# Mutating a nanobody against a glutaredoxin family protein

Target, a glutaredoxin family protein from Mesobacillus zeae: MRLMGREVIVYTMEHCKFCEEEKEWLKSRGIPYEERNIVDNPSYLHDLEKRGVYGTPFTLIREDAGEEKAIKGFNQDVLEEYLGGMAKR

Starting nanobody, numbered sequentially along the chain: QVQLQESGGGLVQAGGSLRLSCAASGSPIGIFTVGWYRQAPGKLRELVAAINTGGNTYYADSVKGRFTISRDNAKNTVYLQMNSLKAEDTAVYYCNAKKLRYGGYDNYWGQGTQVTVSS

In silico complex, binder last:
Amino acid sequence: MRLMGREVIVYTMEHCKFCEEEKEWLKSRGIPYEERNIVDNPSYLHDLEKRGVYGTPFTLIREDAGEEKAIKGFNQDVLEEYLGGMAKR
Amino acid sequence: QVQLQESGGGLVQAGGSLRLSCAASGSPIGIFTVGWYRQAPGKLRELVAAINTGGNTYYADSVKGRFTISRDNAKNTVYLQMNSLKAEDTAVYYCNAKKLRYGGYDNYWGQGTQVTVSS
């Protein structure tokens, strides 16, 4: 079950307008996600650093087969491309 | 906008202790997430410990229970207390400060201090 096996992770921070917009976009489509606030946990900030990412939101989409897609910023077109099939009916 | 200077490295016997200091100038250390990284020859640099602006900490599994990060805002300094040192702790240790800002962060690095653990 690809939808049930797909993990969505969103790295966020306080005072991040686009982080709030992405979370609203995901919730409006019933897409489950894990939020990782980089202010709260230095490990999450390090996750971004390891990937050369310097801004939020940053979204990881992980498949059961180990495939991973990374999305910098709140890019609705790219999110729809990868997550459009996860939306609840 | 912040300059970082590490000190406290050196040669120590296995099982011994060292305390590293990261002294900041140009900005208050308390506005940064501060981390200690280490890099041994031929290895990738790794995060060892970090402390955020709220005082929350992170430790790599390899150092949990042996290393302690702390901050003294009055002295504008972050410390790494390293106990029960092992040969595999030998590395150059770097202080890093991250300033979180709207939608992103900036990095600032020290020059590094060598820690060598002999058996």

All structures and changes in binding described here were computed, not measured.

## Candidate 1

Due to p.Tyr102Lys and p.Tyr105Asp in CDR3, the predicted interaction was severely undermined, and no reliable pose emerged. Tyr102 had rested against target His15. Tyr105 had lain against target Leu45, Leu48 and Tyr54, hydrogen-bonding to the backbones of Val53 and Tyr54. Aspartate probably suited this hydrophobic patch poorly, although lysine may have shared the blame.

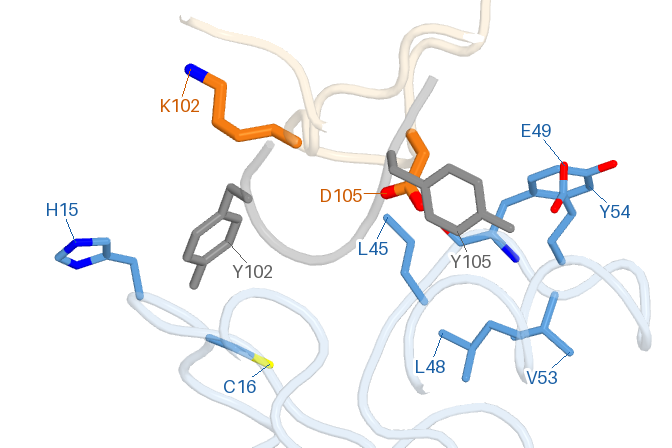
Mutations p.Tyr105Asp and p.Tyr102Lys, overlaid on the earlier pose near target His15, Leu45 and Tyr54, with old side chains gray, new ones orange and target residues blue. Dashes in these pictures mark polar contacts in a single prediction; the text counts only contacts that most of the models share.

## Candidate 2

After p.Ala50Met in CDR2 and p.Arg101Asp in CDR3, the binder showed a predicted gain in affinity over the starting design. Alanine had reached only target Pro42, whereas the longer, nonpolar methionine also reached Leu45. Arginine had grazed target Met13, whereas aspartate accepted a hydrogen bond from His15. Either could have helped, and both were carried forward.

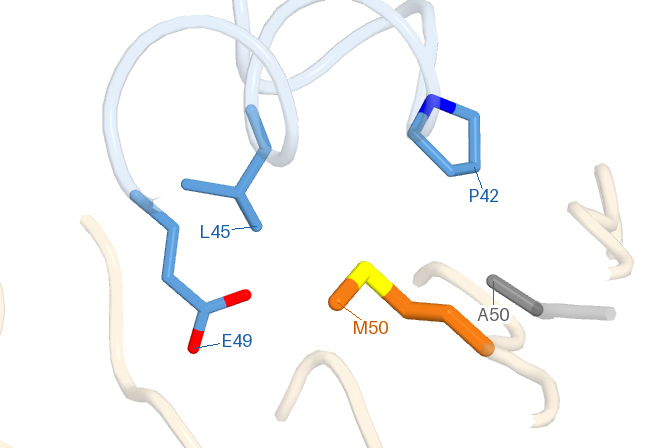
Mutation p.Ala50Met beside target Pro42, Leu45 and Glu49.

## Candidate 3

When p.Asn56Ser in CDR2 and p.Lys98Ala and p.Asn107Phe in CDR3 were introduced, the modelled complex was far weaker, with no dependable pose. Asn56 had hydrogen-bonded to the backbone of target Asp40, and Asn107 had skimmed target Tyr54. Lys98 had contacted target Leu45 and formed a salt bridge with Glu49. Losing that charge pair was a plausible but unisolated cause.

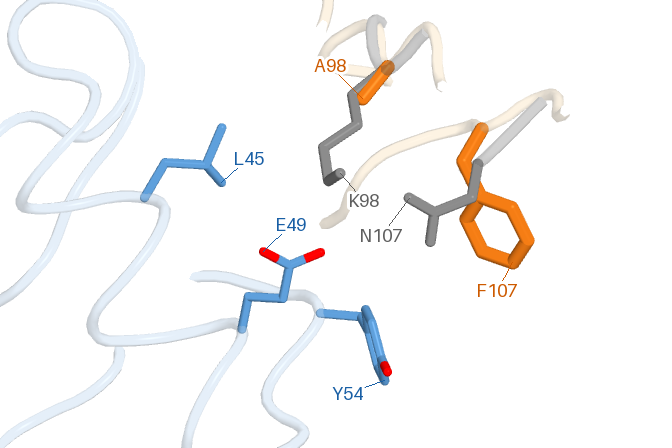
Mutations p.Asn107Phe and p.Lys98Ala, overlaid on the earlier pose near target Leu45, Glu49 and Tyr54.

## Candidate 4

The combination of p.Thr33Asn in CDR1 with p.Gly103Glu and p.Tyr105Met in CDR3 was flagged as probably far looser than the best design so far. Its placement was too uncertain to read new contacts. Thr33 had touched target Leu45, Gly103 had bonded backbone to backbone with target Thr56, and Tyr105 had covered the hydrophobic patch. Any of these could have been disrupted.

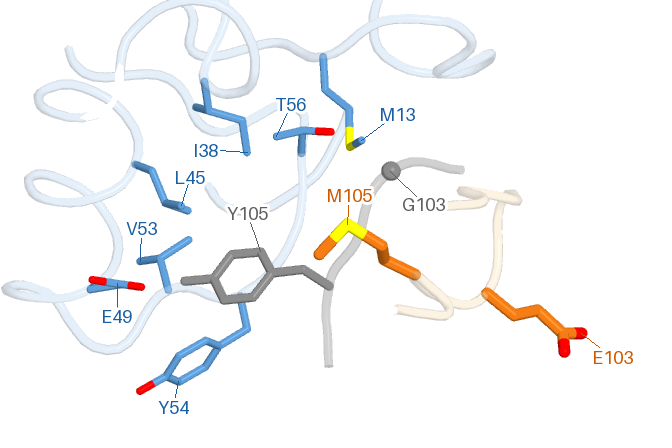
Mutations p.Tyr105Met and p.Gly103Glu near target Leu45, Tyr54 and Thr56.

## Candidate 5

With p.Leu100Phe and p.Tyr102Thr in CDR3, the predicted interaction was essentially undisturbed. Phenylalanine kept leucine's contacts with target Ile38, Val39 and Leu45 and added Met13, while threonine only brushed the target's His15. A gain and a loss may have cancelled, or neither mattered much. Neither mutation was kept.

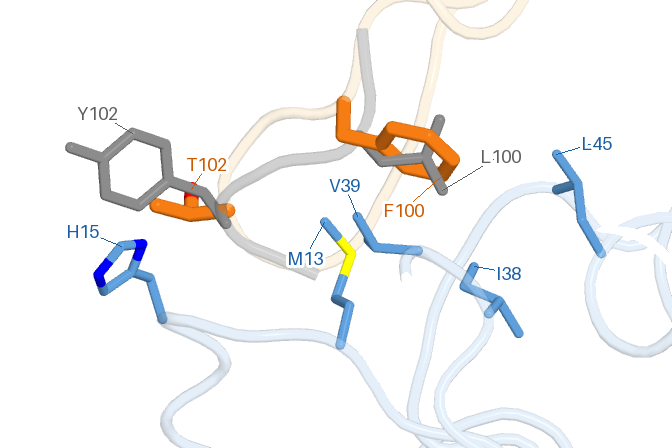
Mutations p.Leu100Phe and p.Tyr102Thr near target Met13, His15, Ile38 and Val39.

## Candidate 6

After p.Asn107Phe alone, the binder showed a predicted loss in affinity relative to the best design so far. The ring settled against target Tyr54, which asparagine had hardly reached, but binder Tyr105 lost contact with target Ile38. The added bulk may have displaced a more useful interaction.

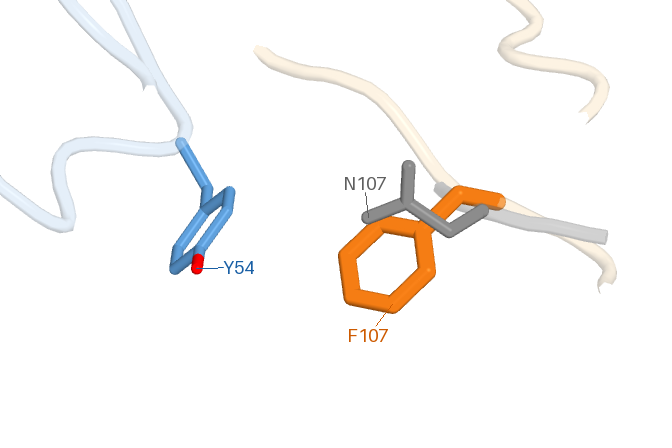
Mutation p.Asn107Phe beside target Tyr54.

## Candidate 7

When p.Tyr102Thr, p.Gly104Ser and p.Tyr105Phe were introduced into CDR3, the modelled complex was weaker. Phe105 retained the nonpolar contacts but, lacking a hydroxyl, lost the hydrogen bond to the backbone of target Val53. Thr102 largely withdrew from target His15, Ser104 remained as peripheral as glycine, and binder Leu100 lost target Ile38. No single cause could be assigned.

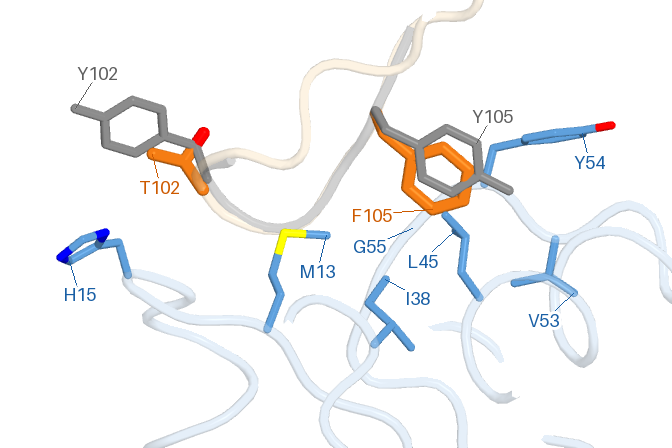
Mutations p.Tyr105Phe and p.Tyr102Thr near target His15, Val53 and Tyr54.

## Candidate 8

The CDR2 mutation p.Tyr58Arg was flagged as probably far looser than the best design so far, and gave no trustworthy pose. Tyrosine had lain against Ser43 and His46 on the target's helix. A flexible, charged side chain presumably could not replace the ring's flat surface.

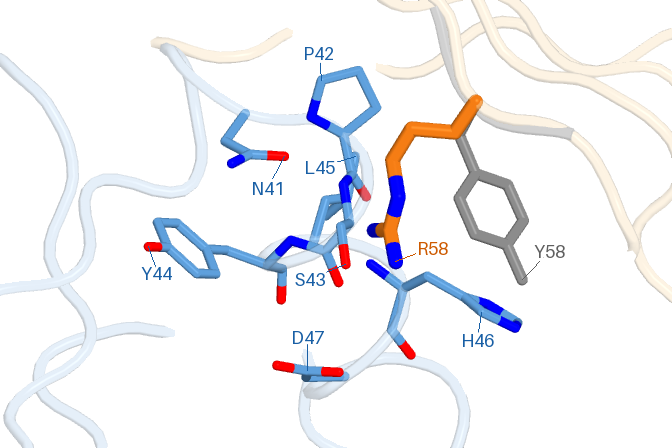
Mutation p.Tyr58Arg, overlaid on the earlier pose near target Pro42, Ser43 and His46.

## Candidate 9

Due to p.Asn56Ser, p.Tyr102Gly and p.Gly104Ser, the predicted interaction was reinforced. Ser56 stayed against target Pro42 but gave up the hydrogen bond to Asp40, and Ser104 remained marginal. Gly102 traded the ring's contact with target His15 for a backbone hydrogen bond with Glu14, while binder Asp101 moved snugly against His15. Glycine's flexibility may have let the loop settle closer, although its contribution was not isolated. All three mutations were carried forward.

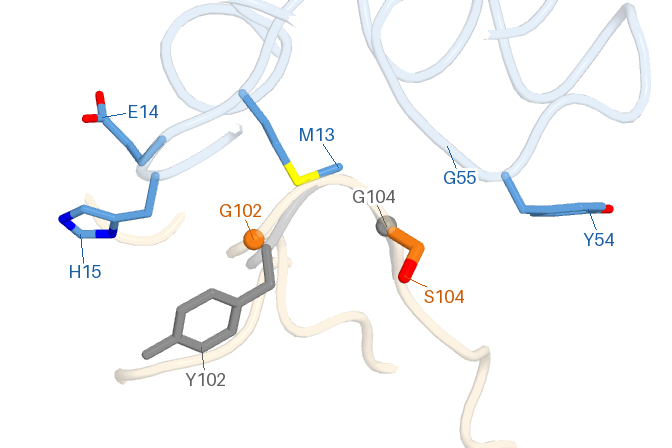
Mutations p.Tyr102Gly and p.Gly104Ser near target Glu14, His15 and Tyr54.

## Candidate 10

After p.Gly103Ser, the binder showed a large predicted loss in affinity. The backbone hydrogen bond with target Thr56 survived, so the contacts did not explain the result. The loop may have needed glycine's small size or conformational freedom here.

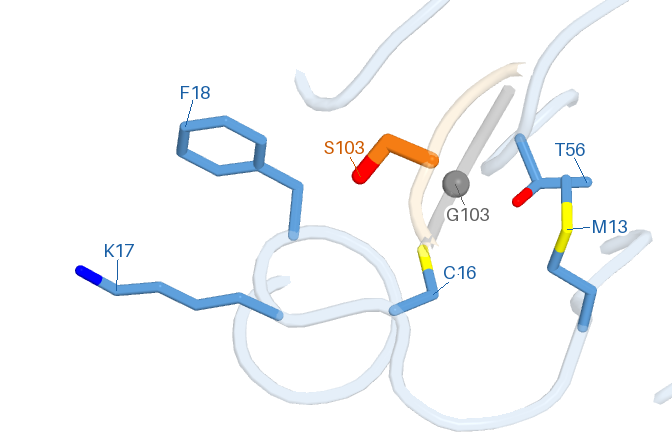
Mutation p.Gly103Ser near target Cys16, Phe18 and Thr56.

## Candidate 11

When p.Tyr105His was introduced, the modelled complex was much weaker. Histidine still engaged target Tyr54 but lost Leu45 and the hydrogen bond to Val53, and binder Leu100 lost target Ile38. A new hydrogen bond from binder Tyr58 to target His46 did not compensate. The polar ring was probably a poor match for the hydrophobic patch.

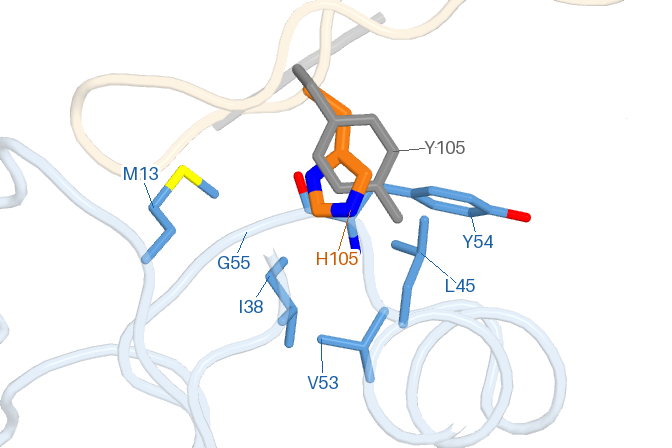
Mutation p.Tyr105His near target Leu45, Val53 and Tyr54.

## Candidate 12

The CDR2 pair p.Thr57Phe and p.Tyr58Trp was flagged as probably looser than the best design so far. Position 57 still only skirted target Pro42, and tryptophan met the same target residues as tyrosine: Pro42, Ser43 and His46. Binder Tyr37, in the framework, lost its close fit against target Glu49, suggesting that the larger rings shifted the binder without reaching anything new.

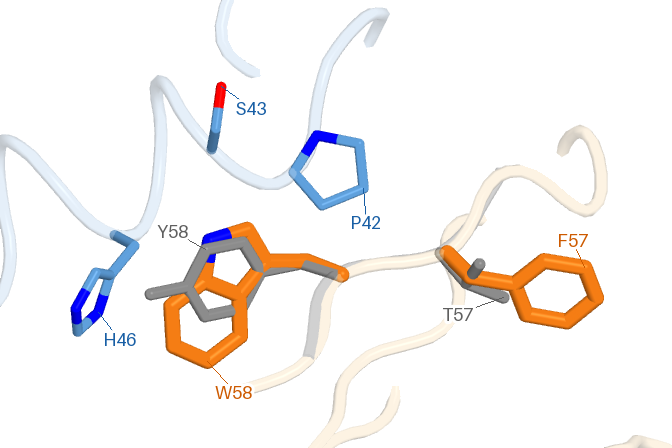
Mutations p.Tyr58Trp and p.Thr57Phe near target Pro42, Ser43 and His46.

## Candidate 13

Due to p.Ser56Asn and p.Ser104Leu, the predicted interaction was undermined. Asn56 regained the hydrogen bond to the backbone of target Asp40 but lost contact with Pro42. Leu104, like serine, scarcely met target Met13, Tyr54 and Gly55. Either the exchange at 56 or unused hydrophobic bulk at 104 could have been responsible.

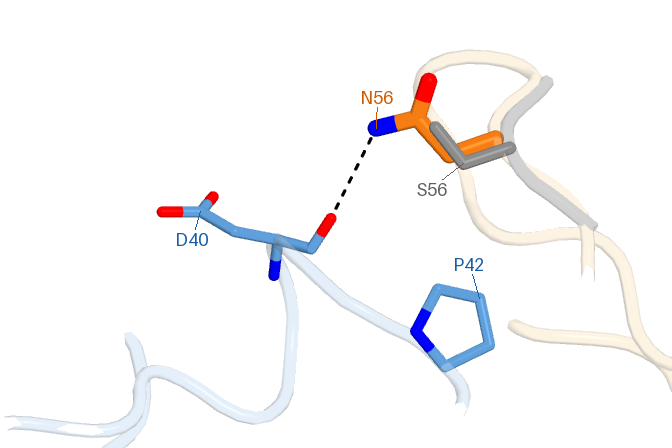
Mutation p.Ser56Asn beside target Asp40 and Pro42.

## Candidate 14

After p.Gly103Thr and p.Tyr105Ile, the binder showed approximate parity in predicted affinity with the best design so far. Thr103 preserved the backbone bond with target Thr56. Ile105 lost the hydrogen bond to target Val53 but kept Leu45 and Tyr54 and added Ile38. Given serine's earlier cost at 103, opposing effects seemed possible. The pair was not retained.

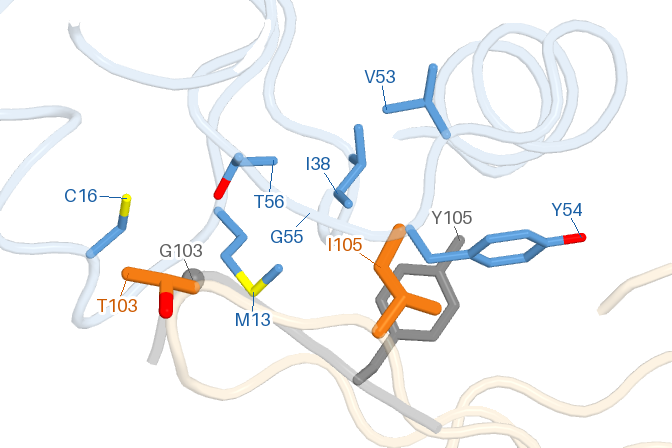
Mutations p.Tyr105Ile and p.Gly103Thr near target Ile38, Tyr54 and Thr56.

## Candidate 15

When p.Ser56Phe, p.Gly103Leu and p.Tyr105Arg were introduced, the modelled complex was far weaker and had no credible pose. Bulky residues had replaced small ones beside target Pro42 and Thr56, and a charge had replaced the ring against target Leu45 and Tyr54. Crowding or charge burial could each have contributed.

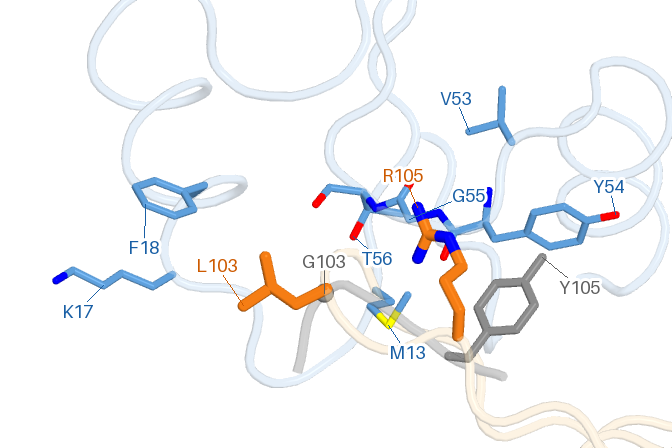
Mutations p.Tyr105Arg and p.Gly103Leu, overlaid on the earlier pose near target Tyr54 and Thr56.

## Candidate 16

On its own, p.Tyr105Ile was flagged as probably tighter than the best design so far, and was kept. Isoleucine added target Ile38 and Gly55 to the contacts with Leu45 and Tyr54, and preserved the backbone bond with Tyr54. Its branched, nonpolar shape apparently outweighed both the lost hydrogen bond to target Val53 and binder Asp101's looser fit against target His15. Comparison with candidate 14 implied that threonine at 103 had cancelled this benefit.

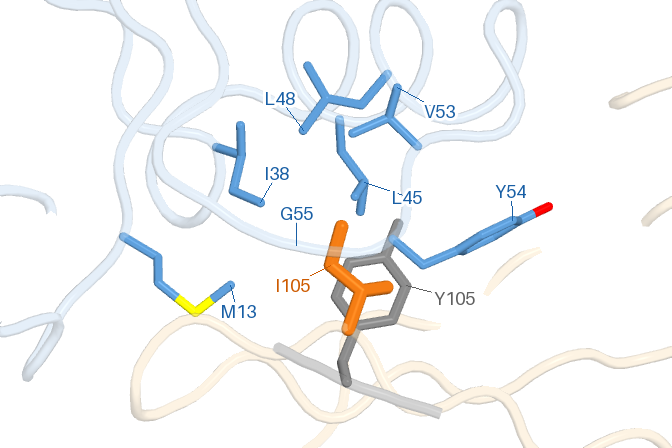
Mutation p.Tyr105Ile near target Ile38, Leu45, Tyr54 and Gly55.

## What the predictions favored

Candidate 16 was the best overall, with a confidently modelled interface and far better predicted binding than the start. It carried p.Ala50Met, p.Asn56Ser, p.Arg101Asp, p.Tyr102Gly, p.Gly104Ser and p.Tyr105Ile.

Final sequence: QVQLQESGGGLVQAGGSLRLSCAASGSPIGIFTVGWYRQAPGKLRELVAMINTGGSTYYADSVKGRFTISRDNAKNTVYLQMNSLKAEDTAVYYCNAKKLDGGSIDNYWGQGTQVTVSS

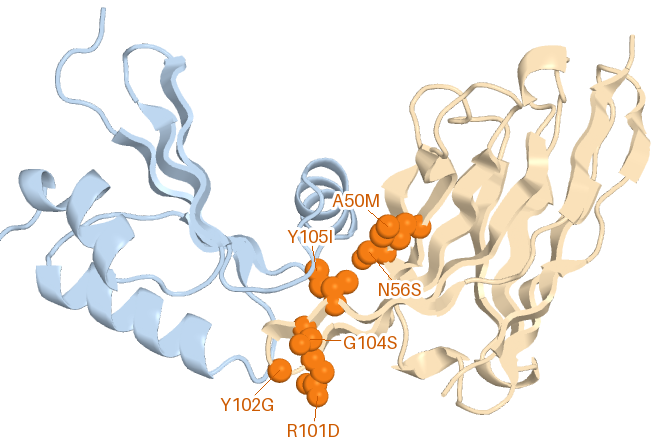
The final complex, with the target pale blue, the binder pale orange and side chains that differ from the start as orange spheres.

The predictions favored nonpolar cover around target Leu45, supplied by binder Thr33, Met50, Leu100 and Ile105. Along the target's helix, binder Tyr58 and Leu47 met His46, while binder Lys98 and Tyr37 paired with Glu49. Binder Asn52 hydrogen-bonded to the backbones of target Val39 and Asp40. Several of these residues were never varied alone, so their importance was inferred from contacts.

Against the target's loops, the favored CDR3 had small residues and backbone hydrogen bonds: Gly102 to target Glu14 and Gly103 to target Thr56, with Asp101 bonding to target His15. The clearest preferences were isoleucine at binder position 105, glycine at 103 and tyrosine at 58. The predictions argued against histidine at 105, arginine at 58, phenylalanine at 107 and even a small side chain at 103. Less certainly, they also disfavored charge at 105, removal of Lys98 and extra bulk at 56, 57 or 104.